Minibinder variants against Clostridium botulinum RecR

The target was recombination protein RecR from Clostridium botulinum.

Target sequence: MDFYPIAIEKLIEEFAKLPGIGYKTAQRLTLYVLNLPKEEVKEFSEALVKARGTIKYCSVCGNFTDKDPCAICSNPNRNKSIICVIEQPKDIMSMEKIREYNGVYHVLHGNISPMAGRGPEDIKLKELIRRIDGSVNEVIVATNPNVEGEATAMYISKILKPLGVKVTRIAHGVPVGGDLEYADEVTLAKALEGRIEL

Starting binder sequence: SELERQMGDAVIRLADRFGLSLNDLEGLSASWARAFQGADPGMPYEDLVEEVVEALVRSRGLTPEQAEFFREELLAAR

This is the structural model for those sequences.
Amino acid sequence: MDFYPIAIEKLIEEFAKLPGIGYKTAQRLTLYVLNLPKEEVKEFSEALVKARGTIKYCSVCGNFTDKDPCAICSNPNRNKSIICVIEQPKDIMSMEKIREYNGVYHVLHGNISPMAGRGPEDIKLKELIRRIDGSVNEVIVATNPNVEGEATAMYISKILKPLGVKVTRIAHGVPVGGDLEYADEVTLAKALEGRIEL
Amino acid sequence: SELERQMGDAVIRLADRFGLSLNDLEGLSASWARAFQGADPGMPYEDLVEEVVEALVRSRGLTPEQAEFFREELLAAR
């Protein structure tokens, strides 16, 4: 264990709190930051504080936004009768890039994973259900094409399909094990077009 | 059907109004679907509502308050 001044050790500890960041990585990041010009560190710190202070989750769909409801949910030209369900906010950008989808989104902020002990109550599924009213005609489940994403899709279908809601699943044009984030635009467009009813 | 869809919205409103868990909602959805599918399609709407309400009281143990709320929501869906 290296001896560091208290300020350096504190910064290492803060970086190490981030998911996927262990002590060695936190140490490397800390030392890199300490070698930056002070003005660049100030800009980084101000960006961190400003983003955390102004960015929130859209109360309707859970997307990252600085205005609530977000730009998508508040857009009168969007088809609010179709909701595309995704696991993470980053997946919205992938879907938007293809410019083939004019509905709205719902972000679950996770998936159902029996292996991880994560159930339906651990994700924003109750919030999705509350959005379903007479104006919603279809729910497209675009969770990732893996065991957890399929389990999540099946659970949503079990609740909503008996209630007369059309529930469809985005087609698997993406390789098994892949994330939507890594699929190219053409692949996503084809997957969306080929969605099937559960 | 559009009627089935509209009546199904009442199940969601029941679950929300009384704070039911997602697991309870899953069971309610399934029980409602069975009651609706088993009903006589020529039945007057008010009789369909009562049949579905009674089926859910029997199968899911709705309290009198829950049953009355559900009945009112279904009648309003017409």

All structures and effects on binding described here were computed, and none was tested by experiment.

Trial 1. Leu22→Met, in the binder's second helix, gave a predicted loss against the starting design. Leucine had nestled among target Pro120, Glu121, Leu125, Lys126 and Tyr155, with its backbone hydrogen bonded to Glu121 and Tyr155. The variant could not be placed reliably. Methionine is also nonpolar, so leucine's particular shape probably mattered. The start remained the working design.

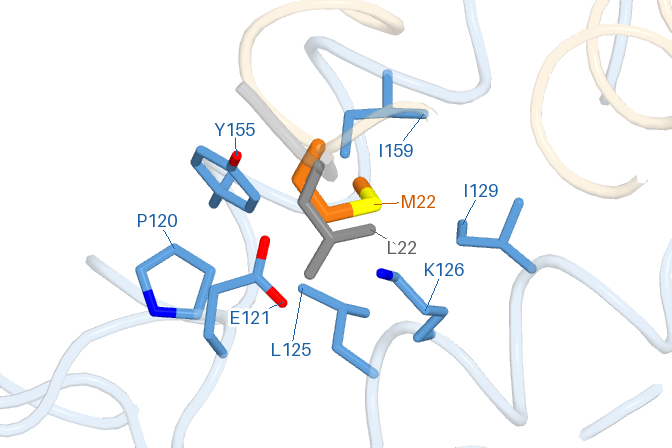
Leu22→Met overlaid on the earlier pose near target Pro120, Leu125 and Tyr155, with the old side chain gray, the new one orange and target residues blue. Throughout, dashed lines are the polar contacts of just the one model drawn; the text counts only contacts that most of the models share.

Trial 2. Arg5→Lys, in the first helix, left predicted affinity about the same. Arginine had hydrogen bonded to the target backbone at Asp133 and Val136 and touched Gly134, Gly164 and Val165. Lysine bonded to the backbone at Gly134 and Val136 and still met Gly164, which binder Glu4 now also reached. Either long, positive side chain seemed to suit these loops, and arginine was retained.

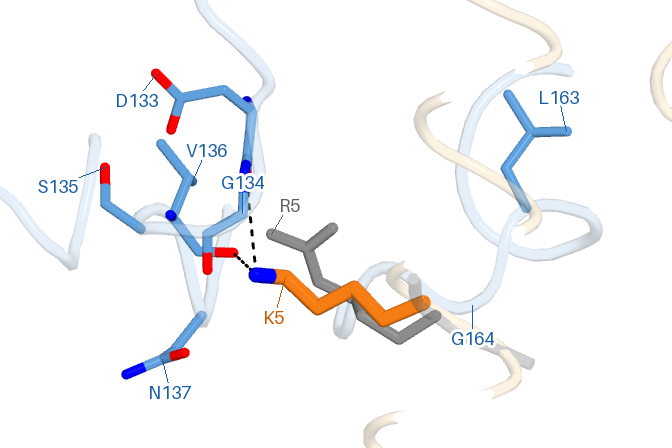
Arg5→Lys beside target Asp133, Gly134, Val136 and Gly164.

Trial 3. With Ile12→Val, in the first helix, predicted binding was weaker. Isoleucine had rested against target Ile129, Ile132 and Leu163. No dependable model of the new contacts emerged, but valine is one carbon smaller and may have left this hydrophobic patch underfilled.

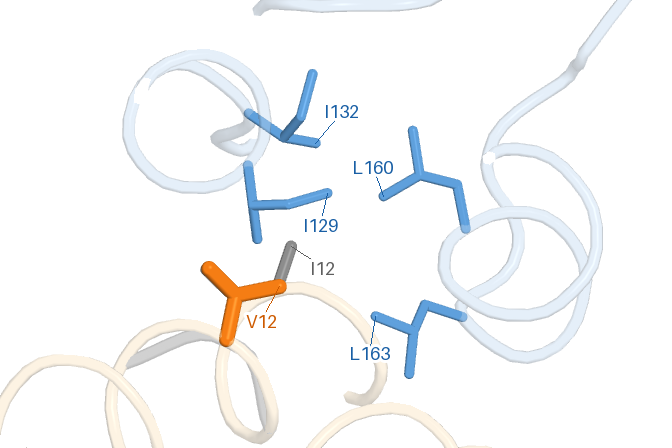
Ile12→Val on the earlier pose, with target Ile129, Ile132 and Leu163.

Trial 4. Asp16→Trp, further along the first helix, lowered predicted affinity. Aspartate had formed a salt bridge with target Arg130. The variant's placement was uncertain, but a bulky, neutral ring cannot supply that charge pairing, which plausibly explained the loss.

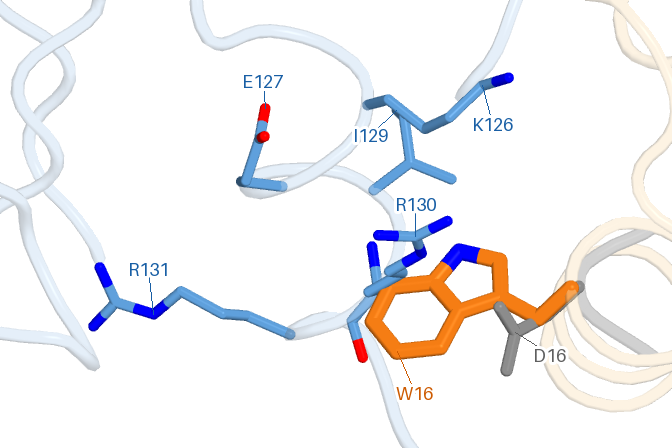
Asp16→Trp on the earlier pose, with target Lys126 and Arg130.

Trial 5. Leu25→Gln, in the second helix, brought a predicted loss. Leucine had lain against target Ile129 and Ile159, whereas glutamine's contacts could not be assigned. Its polar amide would probably find few hydrogen bond partners between two hydrocarbon side chains.

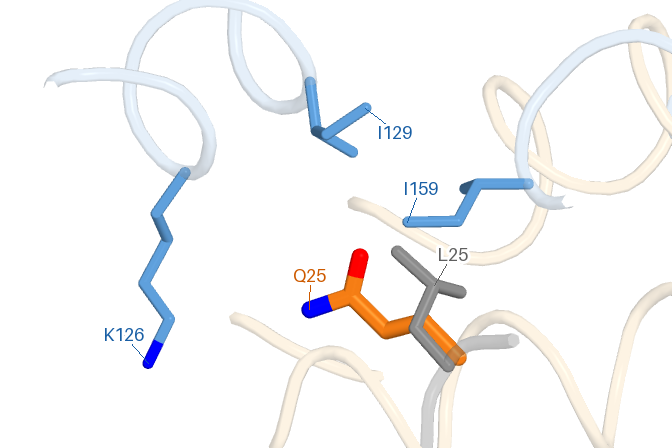
Leu25→Gln on the earlier pose, with target Ile129 and Ile159.

Trial 6. After Ser29→Val, in the second helix, predicted affinity was lower. Serine had fitted against target Ile159, Pro162 and Leu163 while hydrogen bonding to the Ile159 backbone. The new complex was poorly defined. Valine lacks the hydroxyl and adds bulk, and either difference could have been costly.

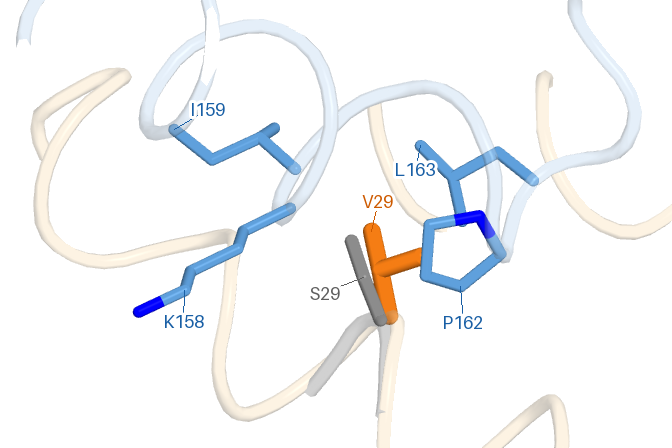
Ser29→Val on the earlier pose, with target Ile159, Pro162 and Leu163.

Trial 7. Gln6→Arg, in the first helix, produced a predicted gain. The mutation added a positive charge, but neither residue made a consistent contact with the target, so the contacts did not explain the result. Arg6 entered the working design.

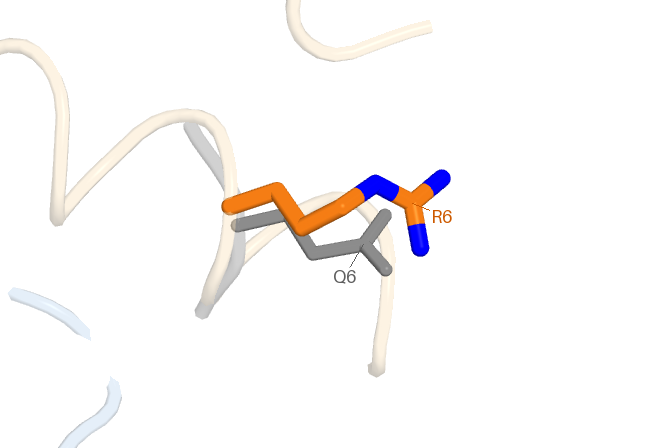
Gln6→Arg, with no target residue near enough to be drawn.

Trial 8. Leu20→Lys, in the loop between the first two helices, made predicted binding much weaker. Leucine had only grazed target Lys126, and the variant had no reliable placement. So marginal a contact explained little, although repulsion between the lysines or a disturbed binder loop was possible.

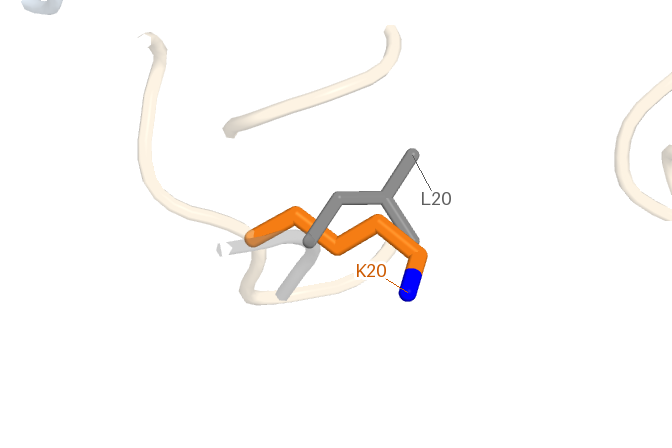
Leu20→Lys on the earlier pose, with no target residue near enough to be drawn.

Trial 9. Ser29→Trp, in the second helix, caused a large predicted loss. It removed the hydroxyl that had bonded to the backbone of target Ile159, and no trustworthy arrangement emerged. Together with the valine result, this suggested that the space beside target Pro162 and Leu163 suited a small hydrogen bond donor.

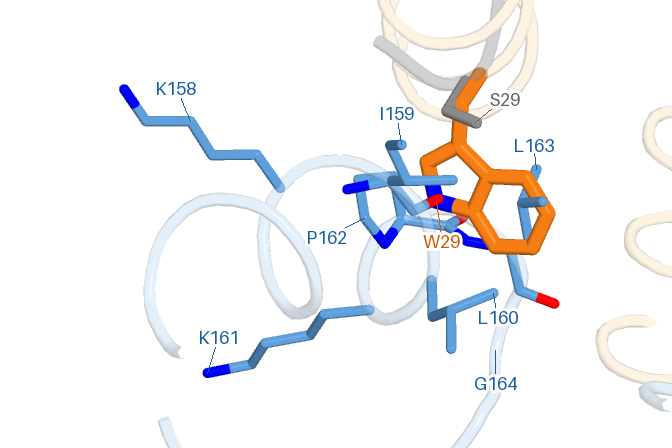
Ser29→Trp on the earlier pose, with target Ile159, Pro162 and Leu163.

Trial 10. With Trp32→Phe, in the second helix, predicted affinity was higher. Both rings leaned on target Leu163. Elsewhere, binder Glu4 gained a contact with target Gly164, and binder Glu26 formed a salt bridge with target Lys158. The smaller ring may have let the helices settle more favorably while preserving the hydrophobic contact. Phe32 joined Arg6 in the working design.

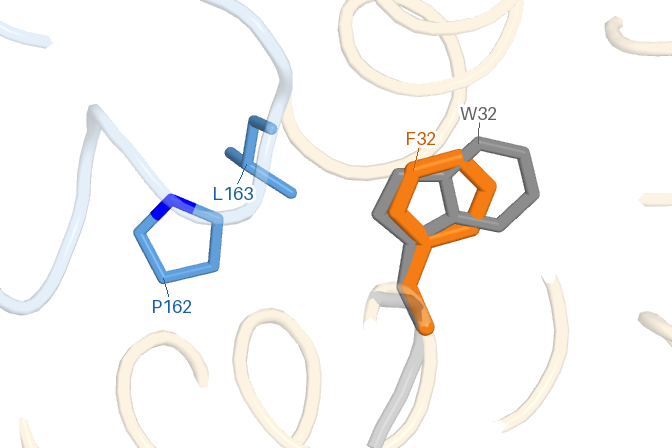
Trp32→Phe beside target Pro162 and Leu163.

Trial 11. Leu22→Phe, in the second helix, sharply lowered predicted affinity. Phenylalanine kept leucine's contacts with target Pro120, Glu121, Leu125 and Lys126 and added Ile129 and Tyr155, but its backbone no longer hydrogen bonded to Glu121. The larger ring may have pushed the backbone out of position, touching more of the target while fitting less well.

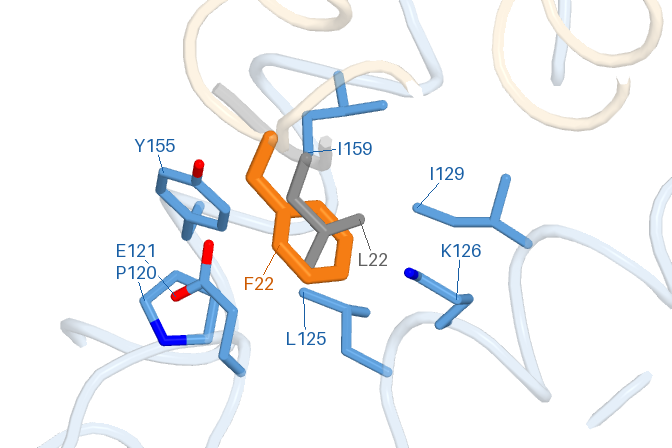
Leu22→Phe among target Glu121, Leu125, Ile129 and Tyr155.

Trial 12. Ser21→Tyr, in the binder's connecting loop, led to a large predicted loss. Serine had only brushed target Glu121 and Lys126, and tyrosine's position was uncertain, so the contacts offered no clear cause. A serine just before a helix often caps it, and such a role may have been lost.

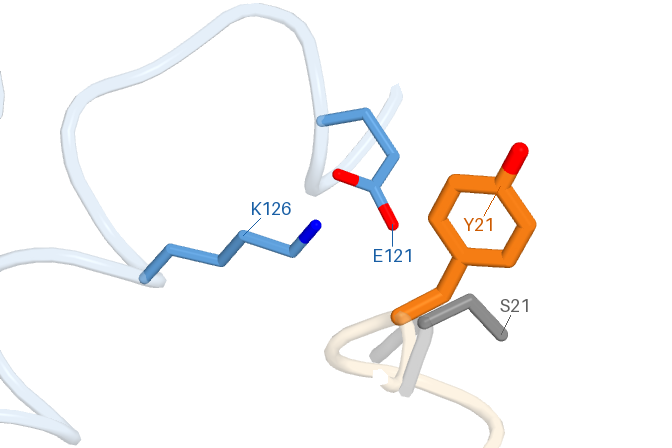
Ser21→Tyr on the earlier pose, with target Glu121 and Lys126.

Trial 13. For Leu25→Phe, in the second helix, predicted binding was far weaker. Leucine had contacted target Ile129 and Ile159, while the variant could not be positioned with confidence. Since glutamine had also fared poorly, this site seemed to favor both nonpolar character and leucine's size and shape.

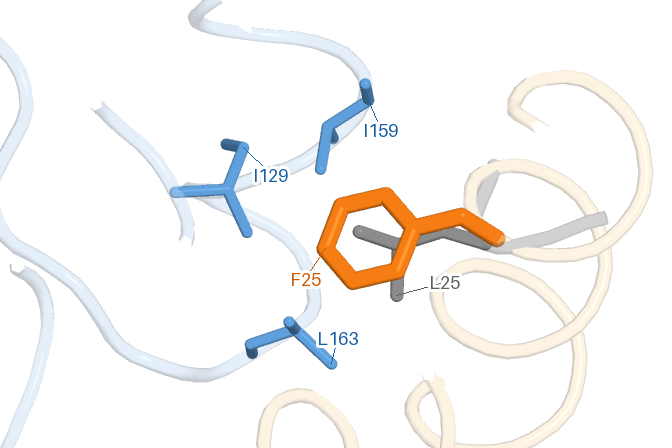
Leu25→Phe on the earlier pose, with target Ile129, Ile159 and Leu163.

Trial 14. Leu22→Lys, in the second helix, gave much lower predicted affinity. Leucine had sat against target Pro120, Glu121, Leu125 and Lys126, and lysine's contacts remained unresolved. Although Glu121 offered an opposite charge, burying an amino group near Leu125 and the positive Lys126 was probably unfavorable.

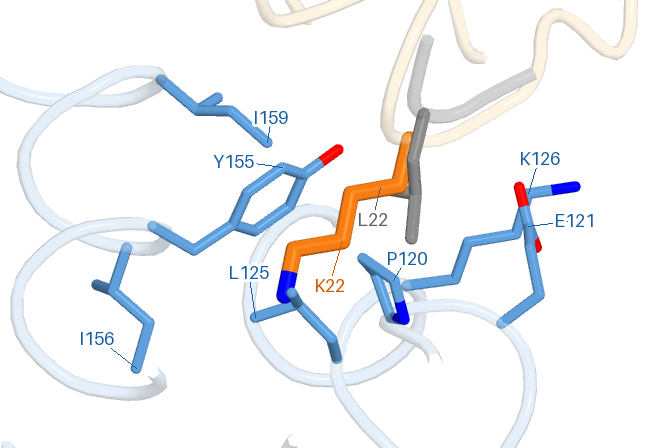
Leu22→Lys on the earlier pose, with target Glu121, Leu125 and Lys126.

Trial 15. Leu22→Val, at the same position, resulted in a large predicted loss. Valine kept leucine's target neighbors and the backbone hydrogen bond to Glu121. It also touched target Tyr155, to which binder Asn23 and Glu26 gained hydrogen bonds. These contacts did not account for the loss. Perhaps the shorter side chain filled the site less completely, consistent with a preference for leucine's shape over methionine, phenylalanine and lysine too.

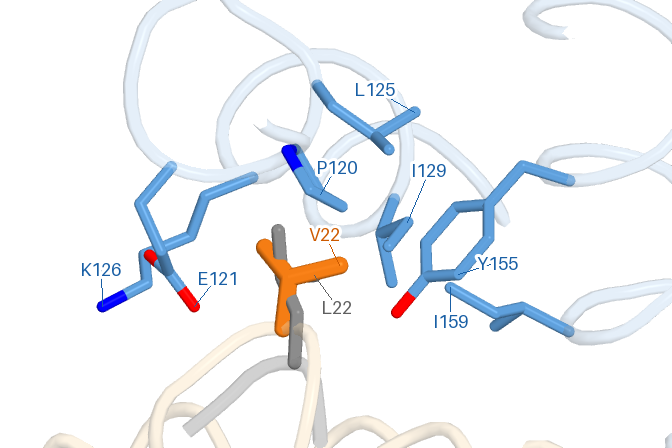
Leu22→Val among target Pro120, Glu121, Leu125 and Tyr155.

Trial 16. Asp9→Ala, in the first helix, made predicted binding stronger. Alanine stayed against target Asp133 but gave up aspartate's hydrogen bond to the Gly134 backbone. Binder Arg5 now hydrogen bonded to target Asn137, releasing Val165 and the backbone of Asp133 and Val136, and binder Leu22 reached target Ile159. Removing a negative charge beside Asp133 may have outweighed the lost bonds. Ala9 was carried into the working design.

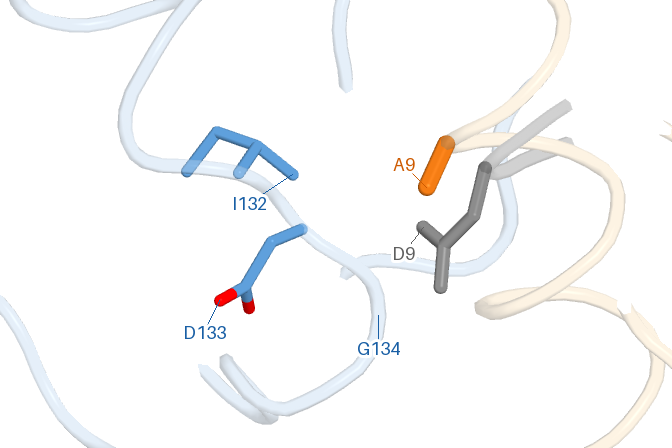
Asp9→Ala beside target Ile132, Asp133 and Gly134.

Trial 17. Gly8→Lys, in the first helix, greatly weakened predicted binding. Glycine had made only glancing contact with target Leu163, and the variant gave no dependable complex. Having no side chain here may have let the helix approach the target closely, leaving little room for lysine.

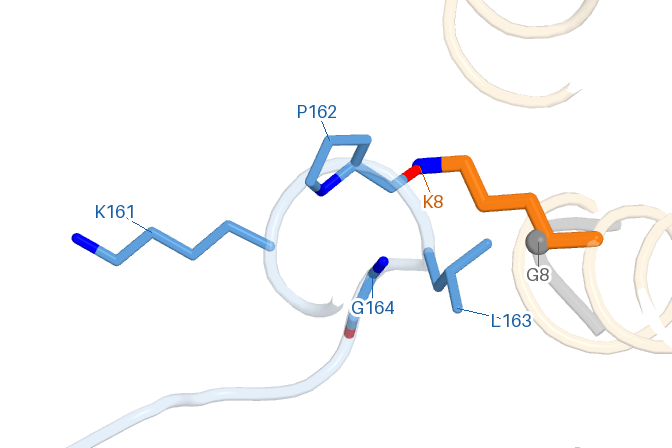
Gly8→Lys on the earlier pose, with target Pro162, Leu163 and Gly164.

The best design overall combined Gln6→Arg, Asp9→Ala and Trp32→Phe, and its predicted binding was far stronger than that of the start.

Final sequence: SELERRMGAAVIRLADRFGLSLNDLEGLSASFARAFQGADPGMPYEDLVEEVVEALVRSRGLTPEQAEFFREELLAAR

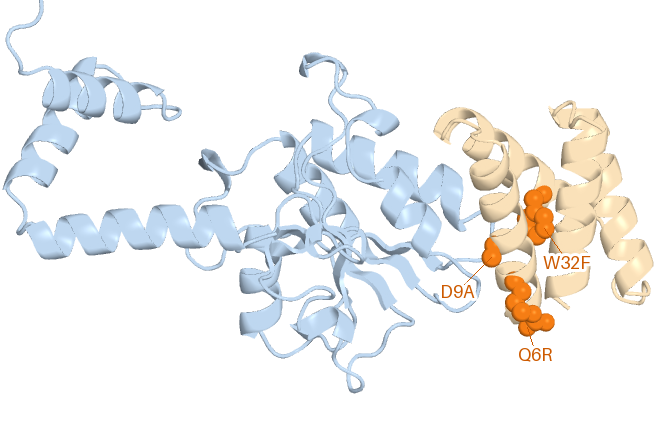
The final complex, with the target pale blue, the binder pale orange and side chains that differ from the start as orange spheres.

Against this target, the predictions favored a closely fitted hydrophobic center. Binder Ile12 met target Ile129, Ile132 and Leu163, binder Leu22 sat among target Pro120, Leu125, Tyr155 and Ile159, and binder Leu25 covered Ile159. Binder Val11 and Phe32 also lay against Leu163, with phenylalanine preferred to tryptophan at 32. Around this center, the models favored an acidic side chain at binder position 16 for target Arg130, a small hydroxyl at 29 for the Ile159 backbone, arginine or lysine at 5 for the target loops, and neutral alanine at 9 beside target Asp133. Arginine at 6 also helped, for no evident structural reason.

The predictions argued against shrinking binder Ile12, replacing the leucines at 22 and 25 with polar or differently shaped side chains, and adding bulk at 8 or 29. They also favored keeping binder Leu20 and Ser21, where mutations brought large predicted losses even though the original residues scarcely met the target.